# Designing a nanobody against a DUF4268 protein

The target was a DUF4268 domain-containing protein from Actinomycetes, possibly one domain of a longer chain. Its site combined two helical stretches with neighbouring loops rich in acidic residues.

Target sequence: MKACSEREYFAFVAERPLMFGIRCLSDLESFLIGYDEHALRHGGPGLDGWRDWLVARRGKDCNHGWTGQVRHLALPEGWASWDITAEQEARVSKLLFTLLDEFLAETEADERDEKAGPR

Starting nanobody: QVQLVESGGGLVQAGGSLRLSCAASGFTFSRALSAWYRQAPGKEREWVAAIFYRDGLKKYADSVKGRFTISRDNAKNTVYLQMNSLKPEDTAVYYCYVIKNGLYWGQGTQVTVSA

Every structure and binding outcome here came from computed prediction rather than measurement. Residues are numbered sequentially along each chain, not by an antibody scheme.

One target helix presented D52, W53, A56 and R57, and the other E106 and T107. The flanking loops included G43 to P45, D48, G49 and E108 to D110. All mutations were in the binder, each variant being built on the baseline, the best design up to that point.

## The acidic rim and the helical face

The first variant combined R31K, D55K and L103Y. Binder R31 had formed a salt bridge with target D110, binder D55 another with target R57, and binder L103 had rested on target D48 and G49. Together, the mutations greatly decreased predicted affinity. No reliable pose emerged. Turning a salt bridge with an arginine into repulsion may have contributed, but no mutation was tested separately.

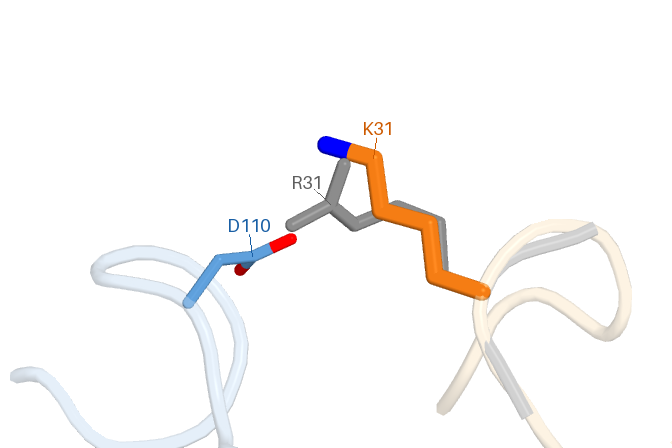
R31K near target D110, overlaid on the earlier pose, with the old side chain gray, the new one orange and target residues blue. The close-ups each come from a single predicted structure, whose polar contacts are dashed; only those that persist from model to model count as bonds in the text.

Y53R replaced a CDR2 tyrosine that lay against target E106 and hydrogen-bonded to it through its own backbone. According to the prediction, this variant bound far worse than the baseline. Its position on the target was uncertain, so contacts could not explain why an arginine beside acidic residues fared poorly in this background.

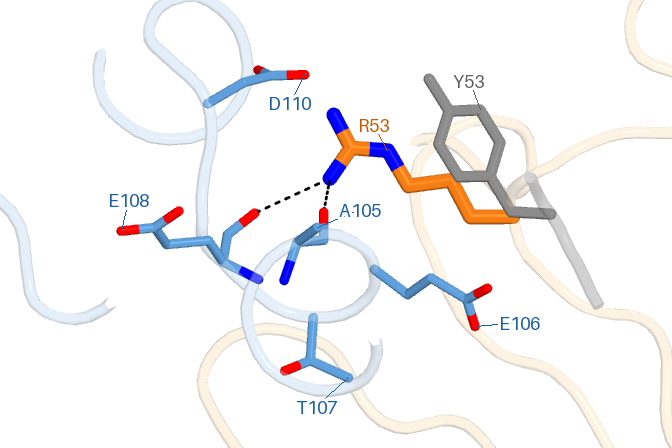
Y53R with target A105 to E108 and D110.

Next came F52M, R54Q and G102F. Binder F52 had touched target W53, A56, R57 and E106. Binder R54 had lain against target A105 and E106, near the like charge of target R7, while binder G102 had no lasting contact. The predicted call was a large reduction in binding. No dependable complex formed in the model. Losing a ring that spanned both helices was one possible cause among the three.

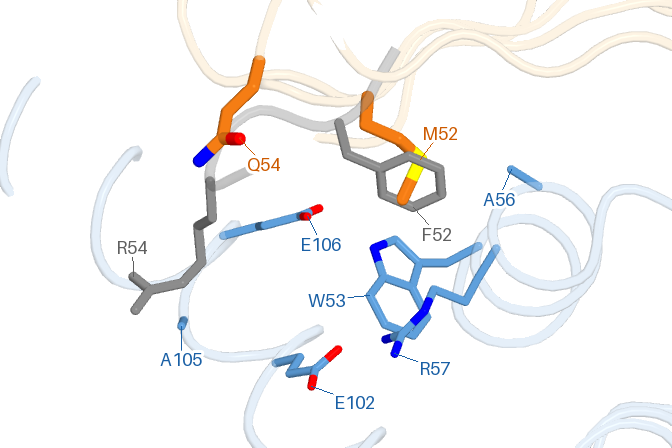
F52M and R54Q with target W53, A56, R57, A105 and E106.

## CDR3 and the patch around target W53

F52M was then evaluated with I99N and K100E. Binder I99 had nestled against target G49, W53 and T107, and binder K100 had touched target T107 and hydrogen-bonded to the backbone of target E108. The result was predicted to be a much looser binder than the baseline. The pose was unresolved. Less nonpolar packing, or a new negative charge near an acidic loop, could have been responsible.

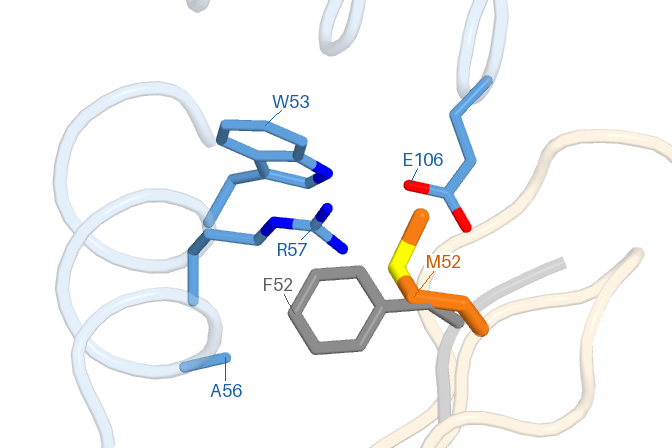
F52M overlaid on the earlier pose, with target W53, A56, R57 and E106.

K59L, Y97R and K100L altered that same CDR3 lysine, along with binder K59, which touched target G59, and binder Y97, which packed against and hydrogen-bonded to target D52. After these mutations, the binder was expected to hold on far more loosely than the baseline. The model could not place it with confidence, leaving the individual effects unknown.

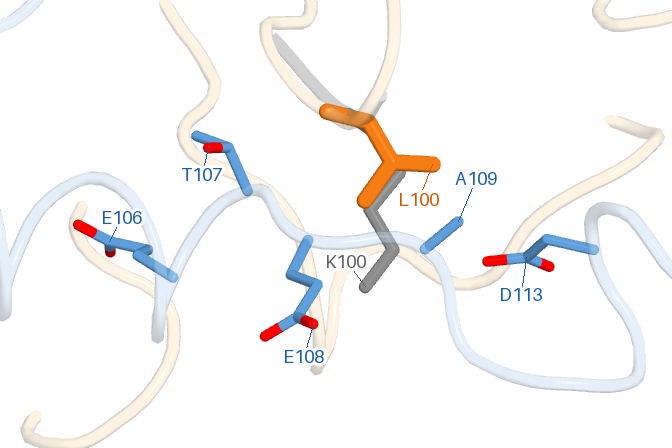
K100L overlaid on the earlier pose, with target E106 to A109 and D113.

K100V changed only the lysine that reached target T107 and E108. It sharply decreased predicted affinity. There was no trustworthy pose to inspect, but valine, like the glutamate and leucine before it, lacked a positive, hydrogen-bond-donating tip. That tip probably suited the acidic loop.

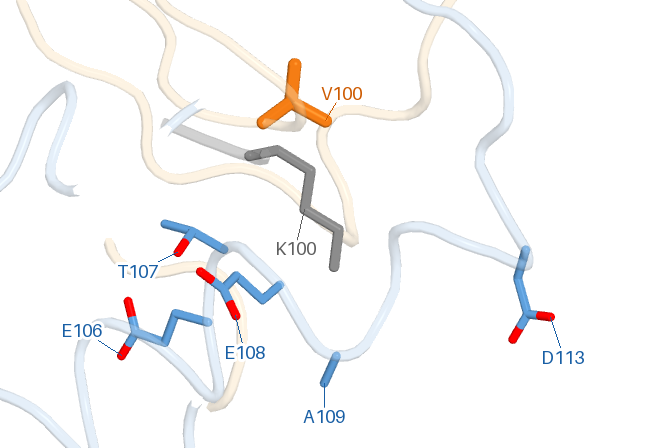
K100V with target E106 to A109 and D113.

F52L exchanged the ring lying across target W53, A56, R57 and E106 for a branched side chain. In the prediction, it bound much worse than the baseline. It had no settled pose. Leucine and methionine are both nonpolar, so the position seemed to need the breadth and flatness of a ring as well.

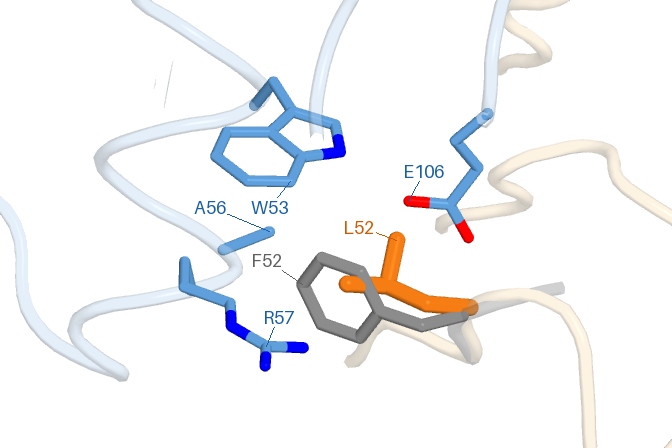
F52L overlaid on the earlier pose, with target W53, A56, R57 and E106.

I99S shortened the side chain packed among target G49, W53 and T107. The computed verdict was a large loss of binding. No convincing arrangement was found. A small polar serine would probably have left the target's tryptophan poorly covered.

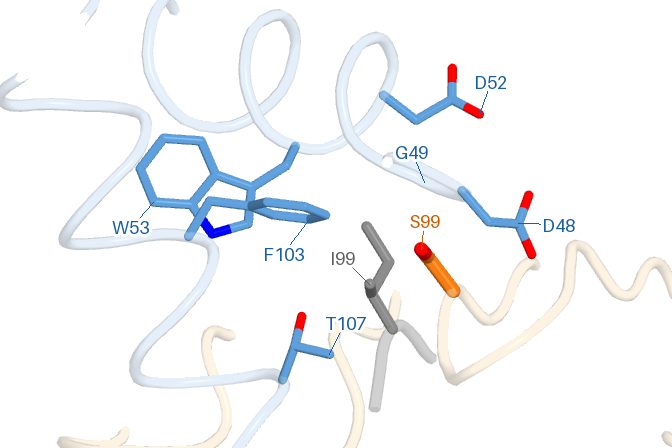
I99S with target G49, W53, F103 and T107.

A50D, I99K and G102Y were assessed together. Binder A50 had only grazed target A56, binder I99 had covered target W53, and binder G102 had no regular partner. The product was modelled as a far looser binder than the baseline. Its pose was again uncertain. Lysine, like asparagine and serine, put a polar group at a nonpolar contact, although the accompanying mutations may also have mattered.

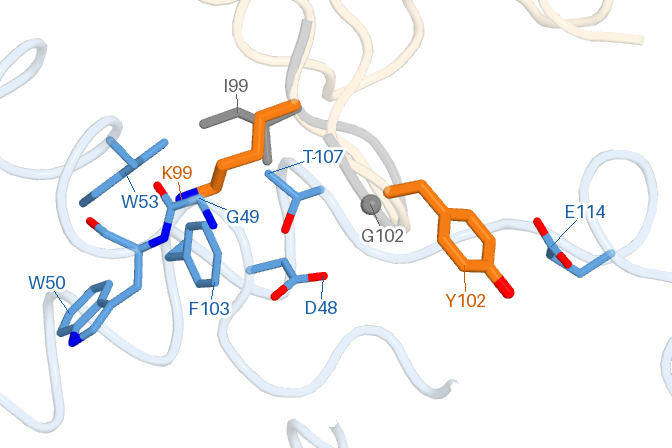
I99K and G102Y overlaid on the earlier pose, with target D48, G49, W53, F103 and T107.

## The edges of the site

Another variant joined Y53R with L57E and G102R. Binder Y53 had sat against target E106, binder L57 had brushed target R57, and binder G102 had made no consistent contact. With these mutations, the binder was predicted to hold the target more tightly, and it became the baseline.

Binder R53 kept the contacts with target E106 and added hydrogen bonds to the backbone of target A105 and E106. Binder R102 reached a new loop, bonding to the backbone of target G43 and packing on target P45, while binder E57 had no stable partner. Elsewhere, binder Y37 engaged target D52, and binder R54 lost its packing and its proximity to target R7. Since Y53R alone had fared badly, the gain apparently depended on one or both companions, perhaps the extra anchor at binder R102.

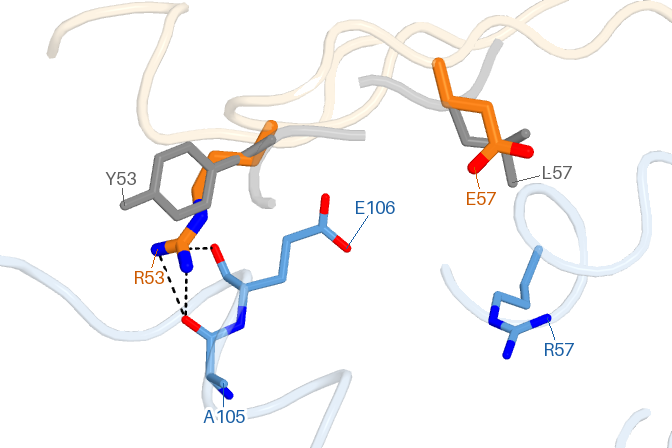
Y53R and L57E with target R57, A105 and E106.

G26N, N101T and L103K were made on this baseline. Binder G26 had no lasting contact. Binder N101 touched target P45 and shared a backbone hydrogen bond with target T107, while binder L103 bonded through its backbone to target D48 and touched target G49. The combination decreased predicted affinity.

Binder N26 stayed free, binder T101 added a bond to the backbone of target A109, and binder K103 gained a salt bridge with target D48. However, target D52 lost its packing against binder Y37 and a salt bridge with binder R45. Those losses may have outweighed the new bonds.

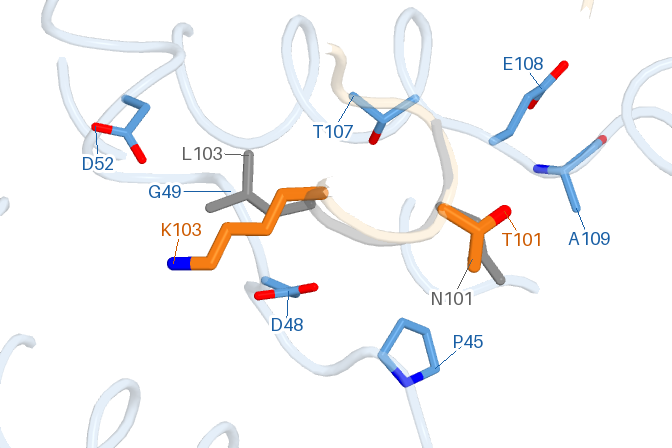
N101T and L103K with target P45, D48, G49, T107 and A109.

## CDR1 over the helices

L33N replaced a leucine that, in this baseline, made only glancing contact with target W53, A56 and E106. The prediction had it binding far worse. No reliable pose remained. An amide probably suited this largely nonpolar spot poorly, even though leucine had scarcely filled it.

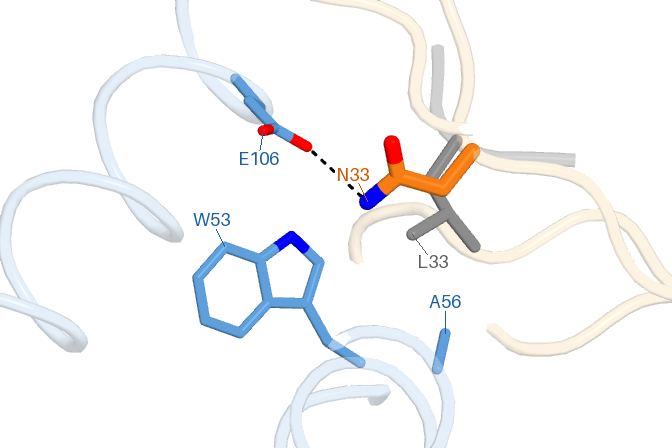
L33N with target W53, A56 and E106.

L33F put a ring in place of the same lightly touching leucine. The predicted call was enhanced binding, and the mutation was carried into the baseline. Binder F33 packed against target W53 and A56, suggesting that a larger nonpolar side chain filled space left by leucine. Binder R53 also shifted its side-chain hydrogen bonding to the backbone of target E108.

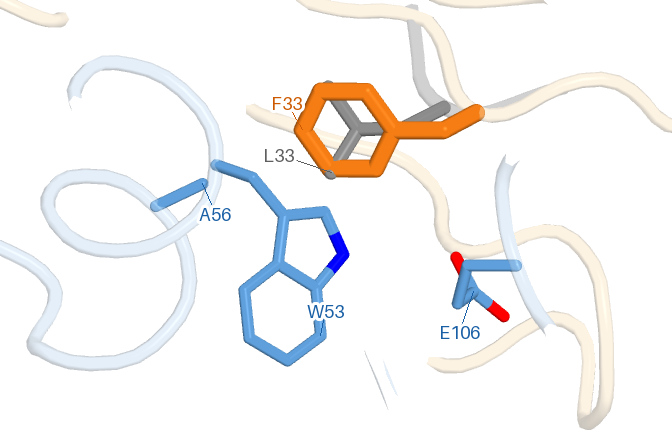
L33F with target W53, A56 and E106.

## Contacts with the target's loops

L103S changed a leucine that lay on target D48 and G49 and bonded to the former through its backbone. The result was predicted to bind about as tightly as the baseline, which was retained. Binder S103 kept the backbone bond and added a side-chain hydrogen bond to target D48, possibly offsetting the lost packing.

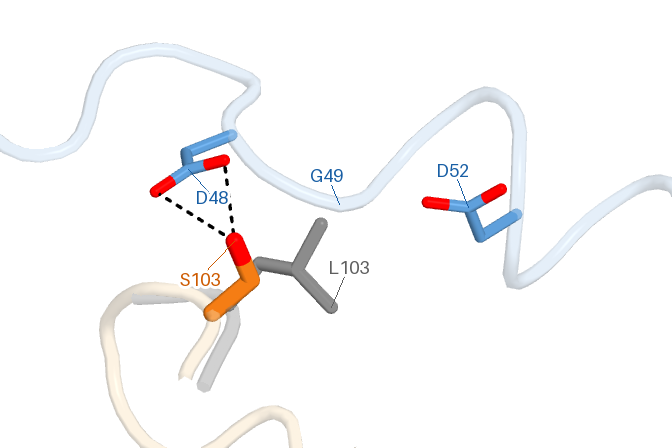
L103S with target D48, G49 and D52.

K59D reversed the charge of a lysine that hydrogen-bonded to the backbone of target R57 while sitting near its positive side chain. Afterwards, the binder was expected to hold on more loosely than the baseline. Binder D59 formed no salt bridge and merely skimmed target A56 and G59, and binder F52 lost contact with target W53. The lysine's reach and hydrogen bond seemed to outweigh the nearby like charge.

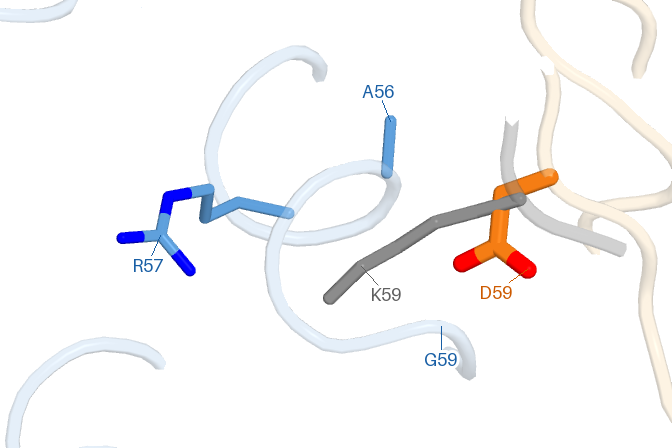
K59D with target A56, R57 and G59.

T28V, F33I and N101G came together. Binder T28 had grazed target D113 and A116, binder F33 had covered target W53 and A56, and binder N101 had touched target P45 and bonded to target T107. The mutations greatly decreased predicted affinity. Binder V28 had no steady contact, binder I33 no longer packed on target A56, and binder G101 kept its backbone bond but lost target P45. Reduced packing and a more flexible CDR3 were plausible causes, though neither was isolated.

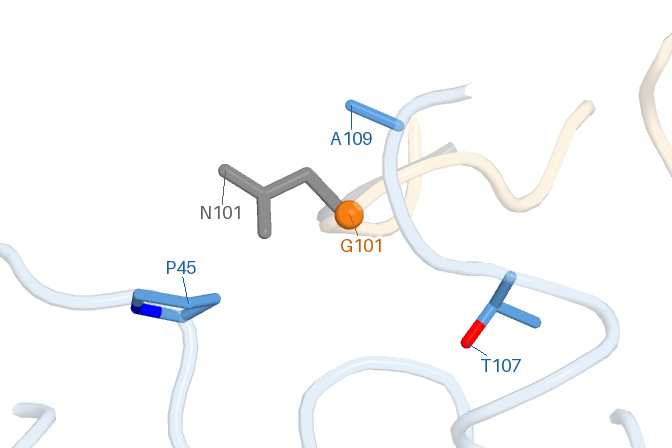
N101G with target P45, T107 and A109.

## The whole interface

The best design carried L33F, Y53R, L57E and G102R. It had a confidently modelled interface and was predicted to bind far better than the starting nanobody.

Final sequence: QVQLVESGGGLVQAGGSLRLSCAASGFTFSRAFSAWYRQAPGKEREWVAAIFRRDGEKKYADSVKGRFTISRDNAKNTVYLQMNSLKPEDTAVYYCYVIKNRLYWGQGTQVTVSA

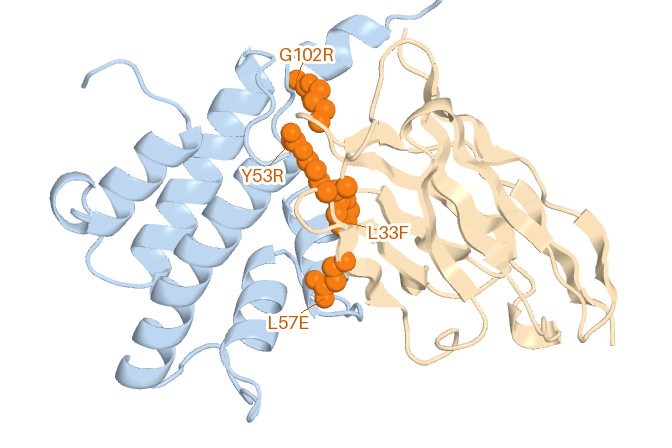
The final complex, with the target pale blue, the binder pale orange and side chains differing from the start as orange spheres.

The predictions favored a nonpolar core around target W53 and A56, with aromatic rings at binder positions 33 and 52 and isoleucine at 99. Beside it, binder W47 covered target V55, A56 and G59, and binder Y37 and Y97 held target D52.

At the rim, they favored long, positive side chains able to reach backbone oxygens and acidic groups. Binder lysines 59 and 100 were worth keeping. Binder R53 and R102 ended in salt bridges with target D110 and D48, respectively, but were favored only as a set with L57E. Binder N101 supplied packing on target P45, while position 103 tolerated leucine or serine, both retaining the backbone bond to target D48.

The predictions argued against smaller or polar residues in the core, removing those lysines, and assuming that an opposite charge alone would improve a contact.